A tryptophan, the only aromatic residue in a mostly helical patch dotted with acidic side chains, marks this binding site. The target is a Tctex-type dynein light chain from Pythiaceae, and the binder is an antibody Fv with a heavy chain (HC) and a light chain (LC). Every structure and outcome here is computed, and none is measured.

Target sequence: MPHNTKDFDFPLLKSDVTQIVQETVLSTLEGNAYDHKKVNDWTTTVAASCVDDLQKLSMNFKYIVTCFVRQRKGAGLELHSSSYWDEKTDGACIVSWENPTMSVVVSVYGIAITSSS

Starting design: VH: EVKLDETGGGLVQPGRPMKLSCVASGFEFRMAKMNWVRQSPEKGLEWVAQIKTKARRSETYYSDSVKGRFTISRDDSKSSVYLQMNNLRAEDMGIYYCTSETAHIEYWGQGTLVTVSA VL: DVVMTQTPLSLPVSLGDQASISCRSSQSVLSGGVNNLLHWYLQKPGQSPKLLIYKASNRFSGVPDRFSGSGSGTDFTLKISRVEAEDLGVYFCSQSVKVPLTFGGGTKLEIK

Modelled complex:
Amino acid sequence: MPHNTKDFDFPLLKSDVTQIVQETVLSTLEGNAYDHKKVNDWTTTVAASCVDDLQKLSMNFKYIVTCFVRQRKGAGLELHSSSYWDEKTDGACIVSWENPTMSVVVSVYGIAITSSS
Amino acid sequence: EVKLDETGGGLVQPGRPMKLSCVASGFEFRMAKMNWVRQSPEKGLEWVAQIKTKARRSETYYSDSVKGRFTISRDDSKSSVYLQMNNLRAEDMGIYYCTSETAHIEYWGQGTLVTVSA
Amino acid sequence: DVVMTQTPLSLPVSLGDQASISCRSSQSVLSGGVNNLLHWYLQKPGQSPKLLIYKASNRFSGVPDRFSGSGSGTDFTLKISRVEAEDLGVYFCSQSVKVPLTFGGGTKLEIK
């Protein structure tokens, strides 16, 4: 079947991806204070739920989701990524969220699925 | 300040239609799922319908008691949600609340009364 | 459907008393192993319901700390440490783990 090339353009999904991630972070973490005993479960839940929801949004991409949660103690954090991919079709979406006790960064990478290379 | 303002309720004869509207302000409407919940003395609080966000393709869900008769819709450009109610029955009487839900129902309107009288 | 059962149906109190309201669900409301999607609402006379407690134990903005929620899975409790006149009304529990969203039958907190 022919594919519309816009259906394989991850940057066009950025608004919807951001919204899905924001919804997932809020539903999982709203009202929670940083808790070192629970943070592993929270990050696992956020990342897994995002992947599940993103594939429902579009099956045309492979997704990588990372979720960082850190306690708000004033320490600096610098996150970098580098990718070798197709800049026309692949992309990333970075979403930040915070409450009084923790800071969260979720990174989504979408890589267009092609039938050949 | 969050506000949800329902309109459109009133007296209607059985079998007739009615459309409820809800205008929202004070929050990011496009980020919220919207529900209609009704309240009657006989059944208490009863969820009626839900519409999801555009990122979730505005999917709709209905209670079994209204499925096929009611249609929920939204217009994000007007920060509005609607409930088209067809073929109204006596058991549909009550106060209808528009509610906003991001992770749980957070805000309720003041309600609009729907009376179905023979 | 997840059936929500509240007890008692009516709870007469004197001002200053401690009050305790129970909510039991027919199925676990624990979502993803991490969050109990059980919420408490107060409906004062002539008003719409308002959120008090979300995710079993989190007070909503502006809710006094005399309100506390506890429980897990299927059994939940709302406590009011010292009842004030503004606390009178009907309390509802609700689950948001599954559609249809369902509510308890309500507990009327009233003066003896």
């Amino acid at each position: 079947m022919p594919h519309n090339t816009k259906d394989f353009d991850f940057p066009l999904l950025k608004s919807d991806v951001t919204q899905i991630v924001q919804e997932t972070v809020l539903s999982t973490l709203e009202g929670n204070a940083y808790d070192h005993k629970k943070v592993n479960d929270w990050t696992t839940t956020v990342a897994a739920s995002c992947v599940d929801d993103l594939q429902k949004l579009s099956m045309n991409f492979k997704y990588i989701v990372t979720c960082f949660v850190r306690q708000r103690k004033g320490a600096g954090l610098e996150l970098h990524s580098s990718s070798y991919w197709d800049e026309k079709t692949d992309g990333a979406c970075i979403v930040s969220w915070e409450n009084p006790t923790m800071s969260v960064v979720v990174s989504v990478y979408g890589i267009a699925i092609t039938s050949s290379s | 300040e969050v506000k949800l303002d329902e309109t459109g309720g009133g007296l209607v004869q059985p079998g007739r239609p009615m459309k409820l509207s809800c205008v929202a302000s004070g929050f990011e409407f496009r980020m919220a799922k919207m529900n209609w919940v009704r309240q009657s003395p006989e059944k208490g609080l009863e969820w009626v319908a839900q519409i999801k966000t555009k990122a979730r393709r505005s999917e709709t869900y209905y209670s079994d008691s209204v499925k096929g008769r009611f249609t929920i819709s939204r217009d994000d450009s007007k920060s509005s949600v609607y409930l088209q109610m067809n073929n109204l029955r006596a058991e549909d009487m009550g106060i209808y609340y528009c509610t906003s839900e991001t992770a749980h129902i957070e805000y309720w309107g003041q309600g609009t009364l729907v009376t179905v009288s023979a | 459907d997840v059936v929500m059962t509240q007890t008692p149906l009516s709870l007469p109190v004197s001002l200053g008393d401690q009050a305790s309201i129970s909510c039991r669900s027919s199925q676990s409301v624990l979502s993803g192993g991490v969050n109990n999607l059980l919420h408490w609402y107060l409906q004062k006379p002539g008003q719409s319901p308002k959120l008090l407690i979300y995710k079993a134990s989190n007070r909503f903005s502006g809710v006094p700390d005399r309100f506390s929620g506890s429980g897990s899975g299927t059994d939940f409790t709302l406590k009011i440490s010292r009842v004030e006149a503004e606390d009178l009304g009907v309390y509802f529990c609700s689950q948001s783990v599954k559609v249809p969203l369902t509510f308890g039958g309500g507990t009327k907190l009233e003066i003896k």

Numbering runs sequentially along each chain and follows no antibody scheme. Binder residues carry HC or LC; all others belong to the target. Each round mutates the best design so far, called the reference, and is compared with it.

## Round 1: HC 31 and LC 34

HC M31, in CDR-H1, rests against target Q19 and Q22, while LC V34, in CDR-L1, lies against D41 and the tryptophan, W42. What happens when HC M31→H and LC V34→I are made together?

Result: The variant ranks far worse and is dropped. It has no dependable pose, so its contacts cannot be read. A rigid, polar ring may be a poor substitute for flexible methionine, or isoleucine may crowd W42, but the two effects cannot be separated.

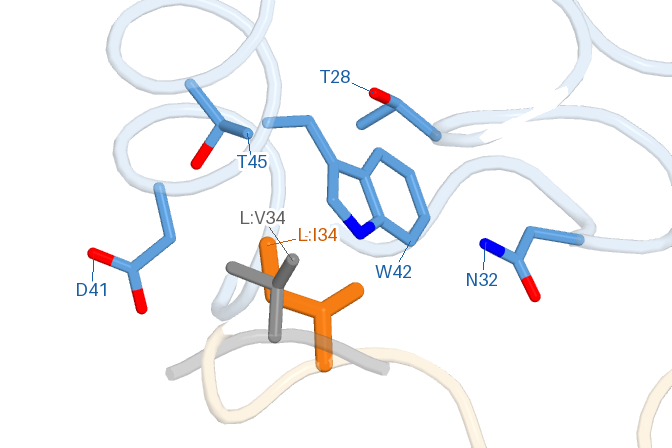
LC V34→I is shown near target D41, W42 and T45, with the old side chain gray, the new one orange and target residues blue. Dashes in these pictures mark polar contacts in a single prediction; some don't hold up in repeat predictions, and the text doesn't count them.

## Round 2: HC 55

HC A55, in CDR-H2, sits against D16 and Q19 on a target helix. How does HC A55→H fare?

Result: The predicted effect is strongly negative, and the antibody can no longer be placed with confidence. A space that suits a methyl group is probably too tight for an imidazole ring. Alanine stays.

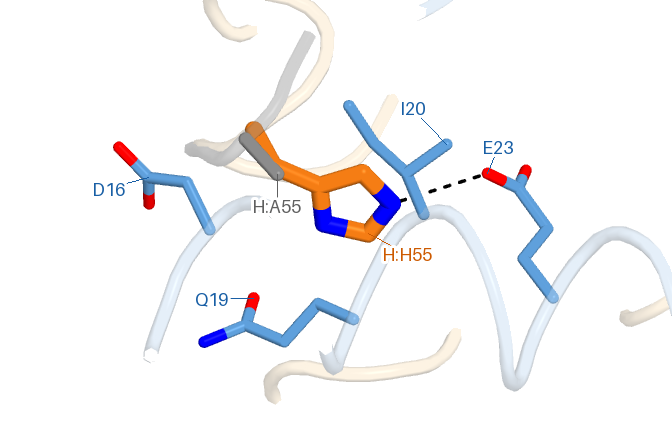
HC A55→H is shown with target D16, Q19, I20 and E23.

## Round 3: LC 58

LC N58, in CDR-L2, touches G31 in a target loop. What comes of LC N58→D, which keeps the shape and adds a negative charge?

Result: It ranks much worse, with no reliable pose, and is discarded. Since size hardly changes, charge is the likely cause: the same target loop carries E30, which could repel an aspartate.

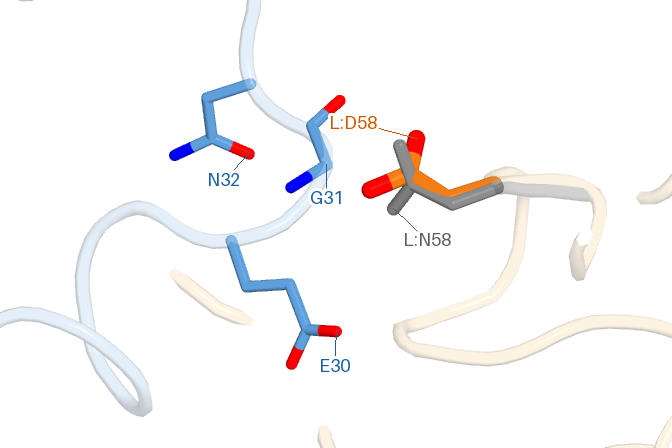
LC N58→D, laid onto the earlier design's pose, is shown with target E30, G31 and N32.

## Round 4: LC 35

LC N35, in CDR-L1, forms a hydrogen bond to the backbone of target T28. What is the effect of LC N35→L?

Result: The effect is predicted to be sharply negative, and the binding pose becomes uncertain. Leucine is close to asparagine in size but its side chain cannot hydrogen-bond, so it may leave the target backbone without a partner. The reference is unchanged.

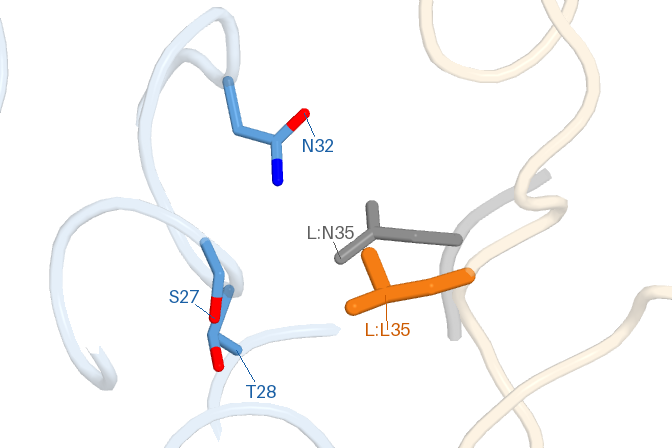
LC N35→L is shown with target S27, T28 and N32.

## Round 5: HC 53

The hydroxyl of HC T53, in CDR-H2, hydrogen-bonds to target Q19 and E23. How does another polar residue compare, in HC T53→N?

Result: The variant ranks worse, so threonine remains. Asparagine only grazes Q19 and E23, and the hydrogen bonds are gone. Its polar atoms sit farther from the backbone, which probably puts them out of line with these partners.

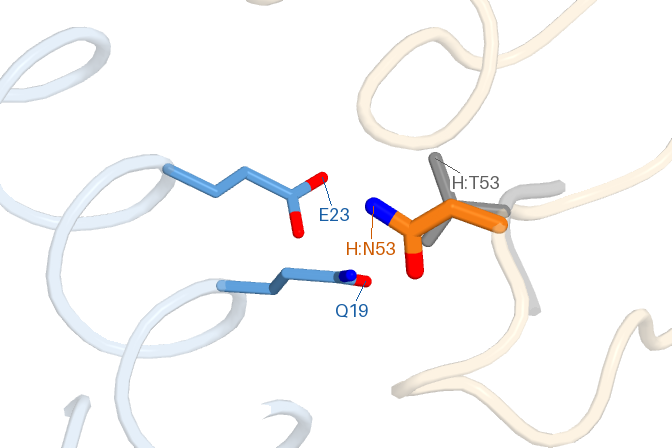
HC T53→N is shown with target Q19 and E23.

## Round 6: HC 103

HC A103, in CDR-H3, lies against target S27. What does adding a hydroxyl through HC A103→S do?

Result: The predicted effect is positive, and this design becomes the reference. Serine lies against S27 just as alanine does, so the contacts do not explain the gain. A small polar group may simply suit this polar surface.

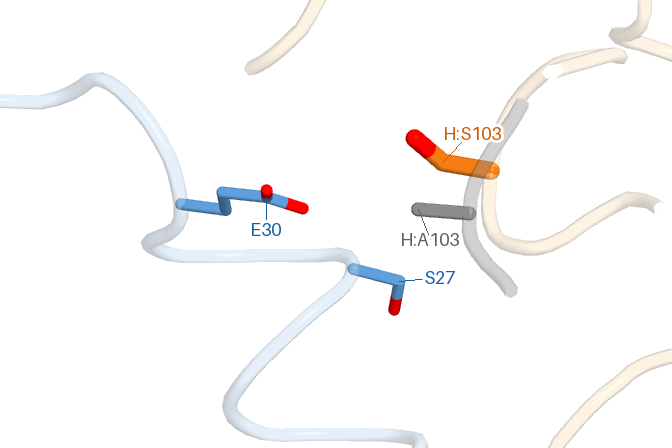
HC A103→S is shown with target S27 and E30.

## Round 7: HC 30

In the new reference, HC R30 of CDR-H1 hydrogen-bonds to target Q19 through both backbone and side chain. Where does HC R30→V rank?

Result: It ranks about level with the reference and is not adopted. Valine keeps the backbone bond and loses the side-chain one, which suggests that the latter is dispensable.

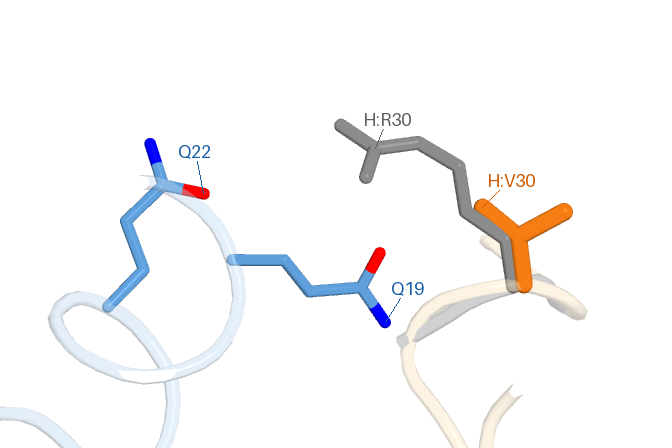
HC R30→V is shown with target Q19 and Q22.

## Round 8: HC 30 again

HC R30 still meets target Q19 with backbone and side chain. How does HC R30→T, a polar counterpart of valine, perform?

Result: This time the predicted effect is negative, and arginine stays. Threonine keeps only the backbone bond to Q19, exactly as valine does, so the contacts leave the difference unexplained.

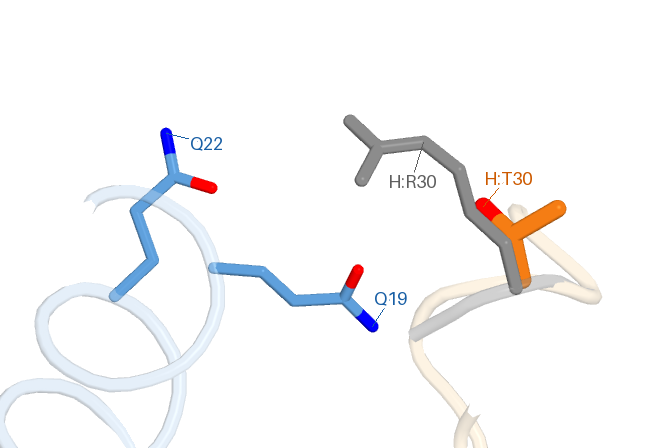
HC R30→T is shown with target Q19 and Q22.

## Round 9: HC 56

HC R56, in CDR-H2, lies along target I20 and D53 and forms salt bridges with E23 and D53. What follows from HC R56→K, which keeps the positive charge?

Result: The design ranks far worse, lacks a trustworthy pose and is set aside. Charge alone appears insufficient. Arginine's broad guanidinium group can span neighboring carboxylates, which lysine's shorter reach and single amino group probably cannot match.

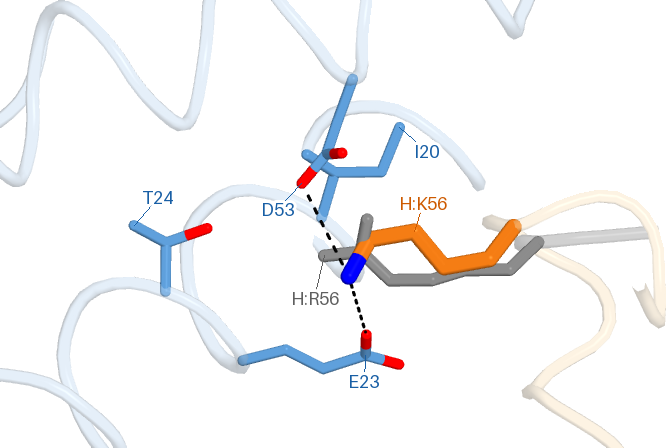
HC R56→K is shown with target I20, E23, T24 and D53.

## Round 10: LC 34 and LC 35

LC V34 touches target D41 and W42, and its neighbor LC N35 bonds to the T28 backbone. What do LC V34→M and LC N35→L do as a pair?

Result: Their predicted effect is heavily negative, no convincing pose emerges, and neither is kept. The leucine was already very costly alone in round 4 and could account for the whole loss. Methionine does not rescue it, but its own effect is unknown.

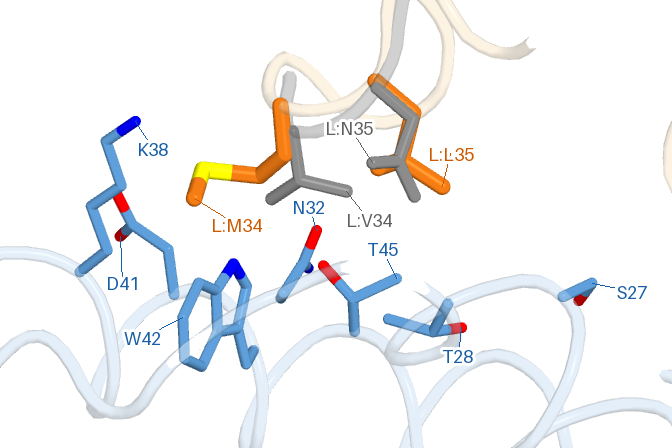
LC V34→M and LC N35→L, laid onto the earlier design's pose, are shown with target residues including T28, D41 and W42.

## Round 11: HC 53 and HC 56

In this reference HC T53 hydrogen-bonds to target E23, while HC R56 pairs with E23 and D53 and touches I20. How does HC T53→N combined with HC R56→L turn out?

Result: The pair ranks much worse and is rejected, with the pose again unresolved. Leucine might suit I20 but cannot form salt bridges, and asparagine lost its bond to E23 in round 5. Together they probably leave that acid unpartnered, though the leucine's share is not isolated.

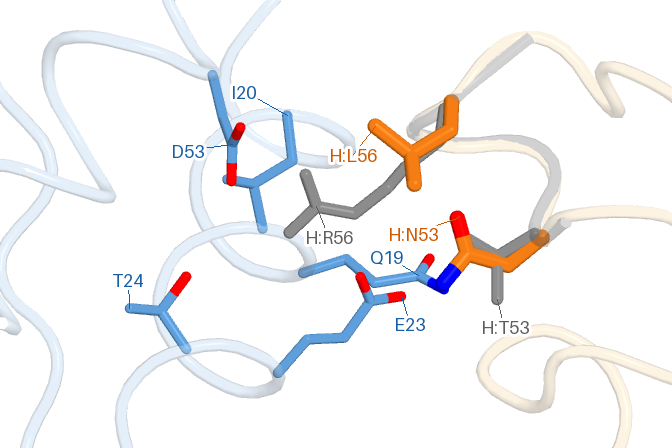
HC T53→N and HC R56→L, laid onto the earlier design's pose, are shown with target Q19, I20, E23, T24 and D53.

## Round 12: HC 30 and LC 34

HC R30 hydrogen-bonds to target Q19, and LC V34 rests on D41 and W42. What is the outcome of the chemically conservative pair HC R30→K and LC V34→L?

Result: The predicted effect is large and negative, so the reference stands. Lysine merely brushes Q19, without even the backbone bond, and leucine touches W42 and T45 instead of D41 and W42. The antibody may be seated differently, but either mutation could be responsible.

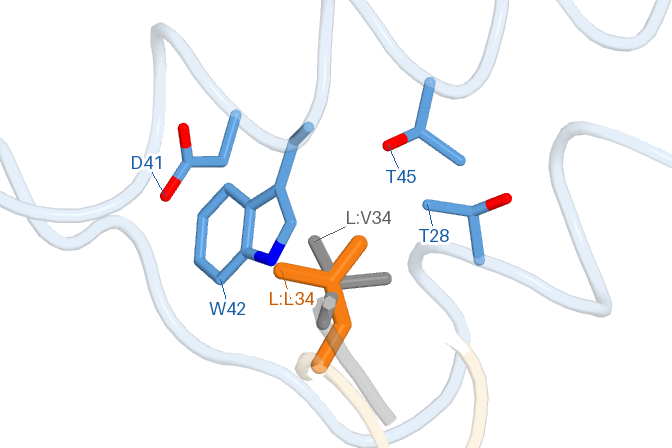
LC V34→L is shown with target T28, D41, W42 and T45.

## Round 13: LC 58 again

LC N58 still touches target G31. What happens with an aromatic ring there, in LC N58→F?

Result: The variant ranks better and takes over as the reference, carrying HC S103 with it. Phenylalanine covers both G31 and N32. Glycine leaves the loop backbone exposed, plausibly a good resting place for a flat ring that, unlike aspartate, brings no charge near E30. Elsewhere, the backbone of LC G32 gains a hydrogen bond to target T45, and HC R57 loses its bond to the backbone of target L57, so the gain may not be purely local.

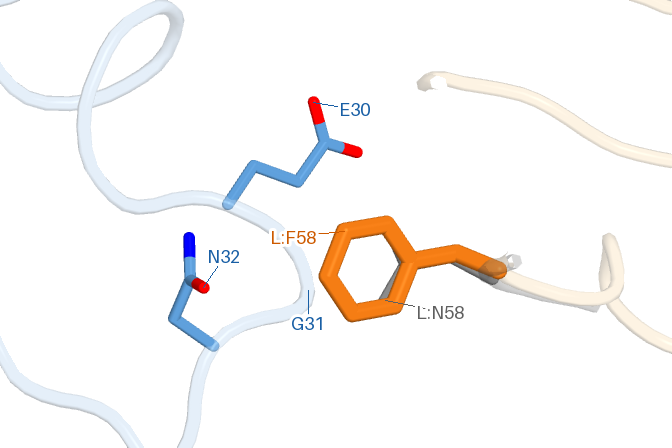
LC N58→F is shown with target E30, G31 and N32.

## Round 14: LC 34

LC V34 now touches target T45 as well as D41 and W42. How does LC V34→T, similar in shape but polar, compare?

Result: It ranks worse, and valine is retained. Threonine keeps D41 and W42 but loses T45. Farther off, HC R57 regains its bond to the L57 backbone, HC T53 no longer presses against E23, and HC E106 is no longer close to the like-charged E30. These shifts blur the cause, but a hydroxyl is probably less suited than a methyl to lying against tryptophan.

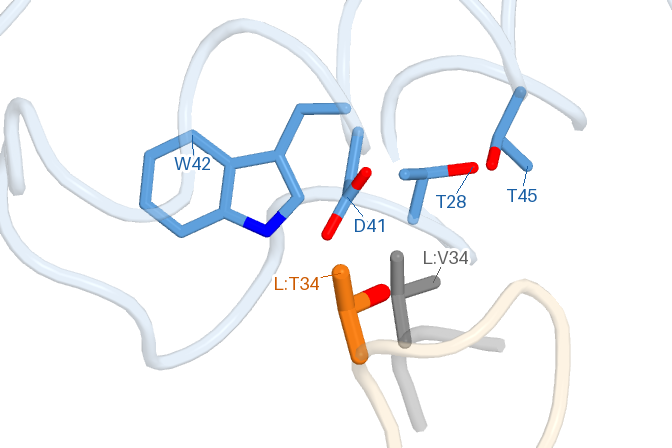
LC V34→T is shown with target T28, D41, W42 and T45.

## Round 15: HC 54 and HC 106

HC K54, in CDR-H2, has no consistent contact with the target, and HC E106, in CDR-H3, sits near the similarly negative target E30. What do HC K54→R and HC E106→K do together?

Result: The predicted effect is positive, and the variant becomes the reference. HC R54 forms a salt bridge with D16, and HC K106 forms one with E30, replacing a likely repulsion with an attraction. Both suit an acidic surface, but neither is tested alone, so the credit belongs to the pair.

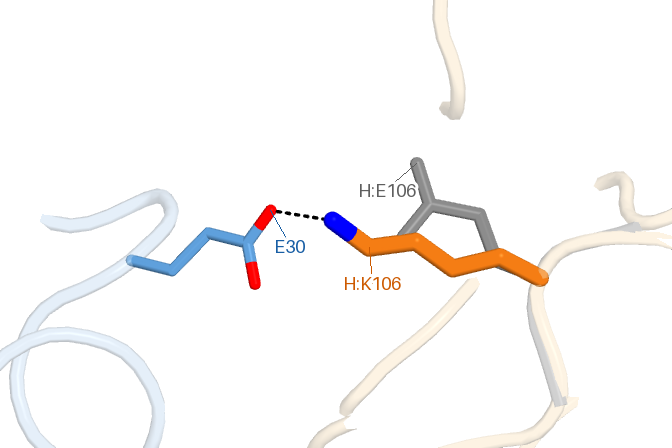
HC E106→K is shown with target E30.

## What the target wants

The best design overall is that of round 15, which carries HC K54→R, HC A103→S, HC E106→K and LC N58→F. It ranks far better than the start, and its predicted interface is confident.

Final design: VH: EVKLDETGGGLVQPGRPMKLSCVASGFEFRMAKMNWVRQSPEKGLEWVAQIKTRARRSETYYSDSVKGRFTISRDDSKSSVYLQMNNLRAEDMGIYYCTSETSHIKYWGQGTLVTVSA VL: DVVMTQTPLSLPVSLGDQASISCRSSQSVLSGGVNNLLHWYLQKPGQSPKLLIYKASFRFSGVPDRFSGSGSGTDFTLKISRVEAEDLGVYFCSQSVKVPLTFGGGTKLEIK

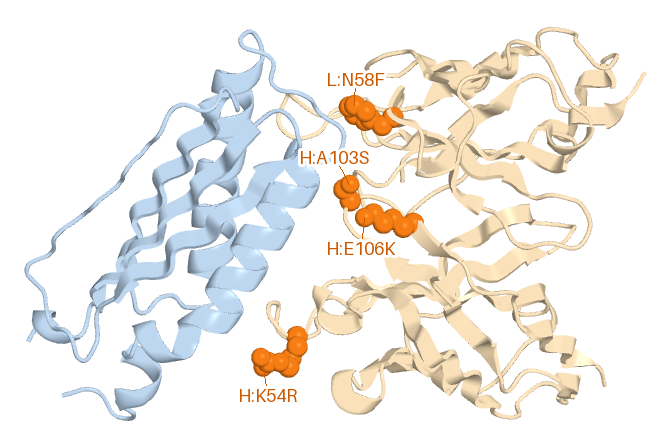
The final complex is shown with the target pale blue, the binder pale orange and the side chains that differ from the start as orange spheres.

The predictions favor positive charge facing the target's acids. Arginine at HC 56 bridges E23 and D53, while arginine at HC 54 and lysine at HC 106, supported only as a pair, meet D16 and E30.

Along the helices, they favor compact side chains: alanine at HC 55 against D16 and Q19, threonine at HC 53 bonding to E23, serine at HC 103 against S27, and valine at LC 34 against D41 and W42. HC 30 bonds to Q19 through its backbone and accepts arginine or valine, with HC M31 resting alongside on Q19 and Q22.

Around the target loop, they favor asparagine at LC 35 for bonding to the S27 and T28 backbone, and phenylalanine at LC 58 over G31 and N32. LC Y54 and LC K55 also contact this loop but are untested.

The predictions argue against aspartate at LC 58, histidine at HC 55, leucine at LC 35, lysine at HC 56, asparagine at HC 53, and threonine at HC 30 or LC 34. Larger residues at LC 34 appear only in poorly ranked pairs, so they are suspect but unproven as a cause.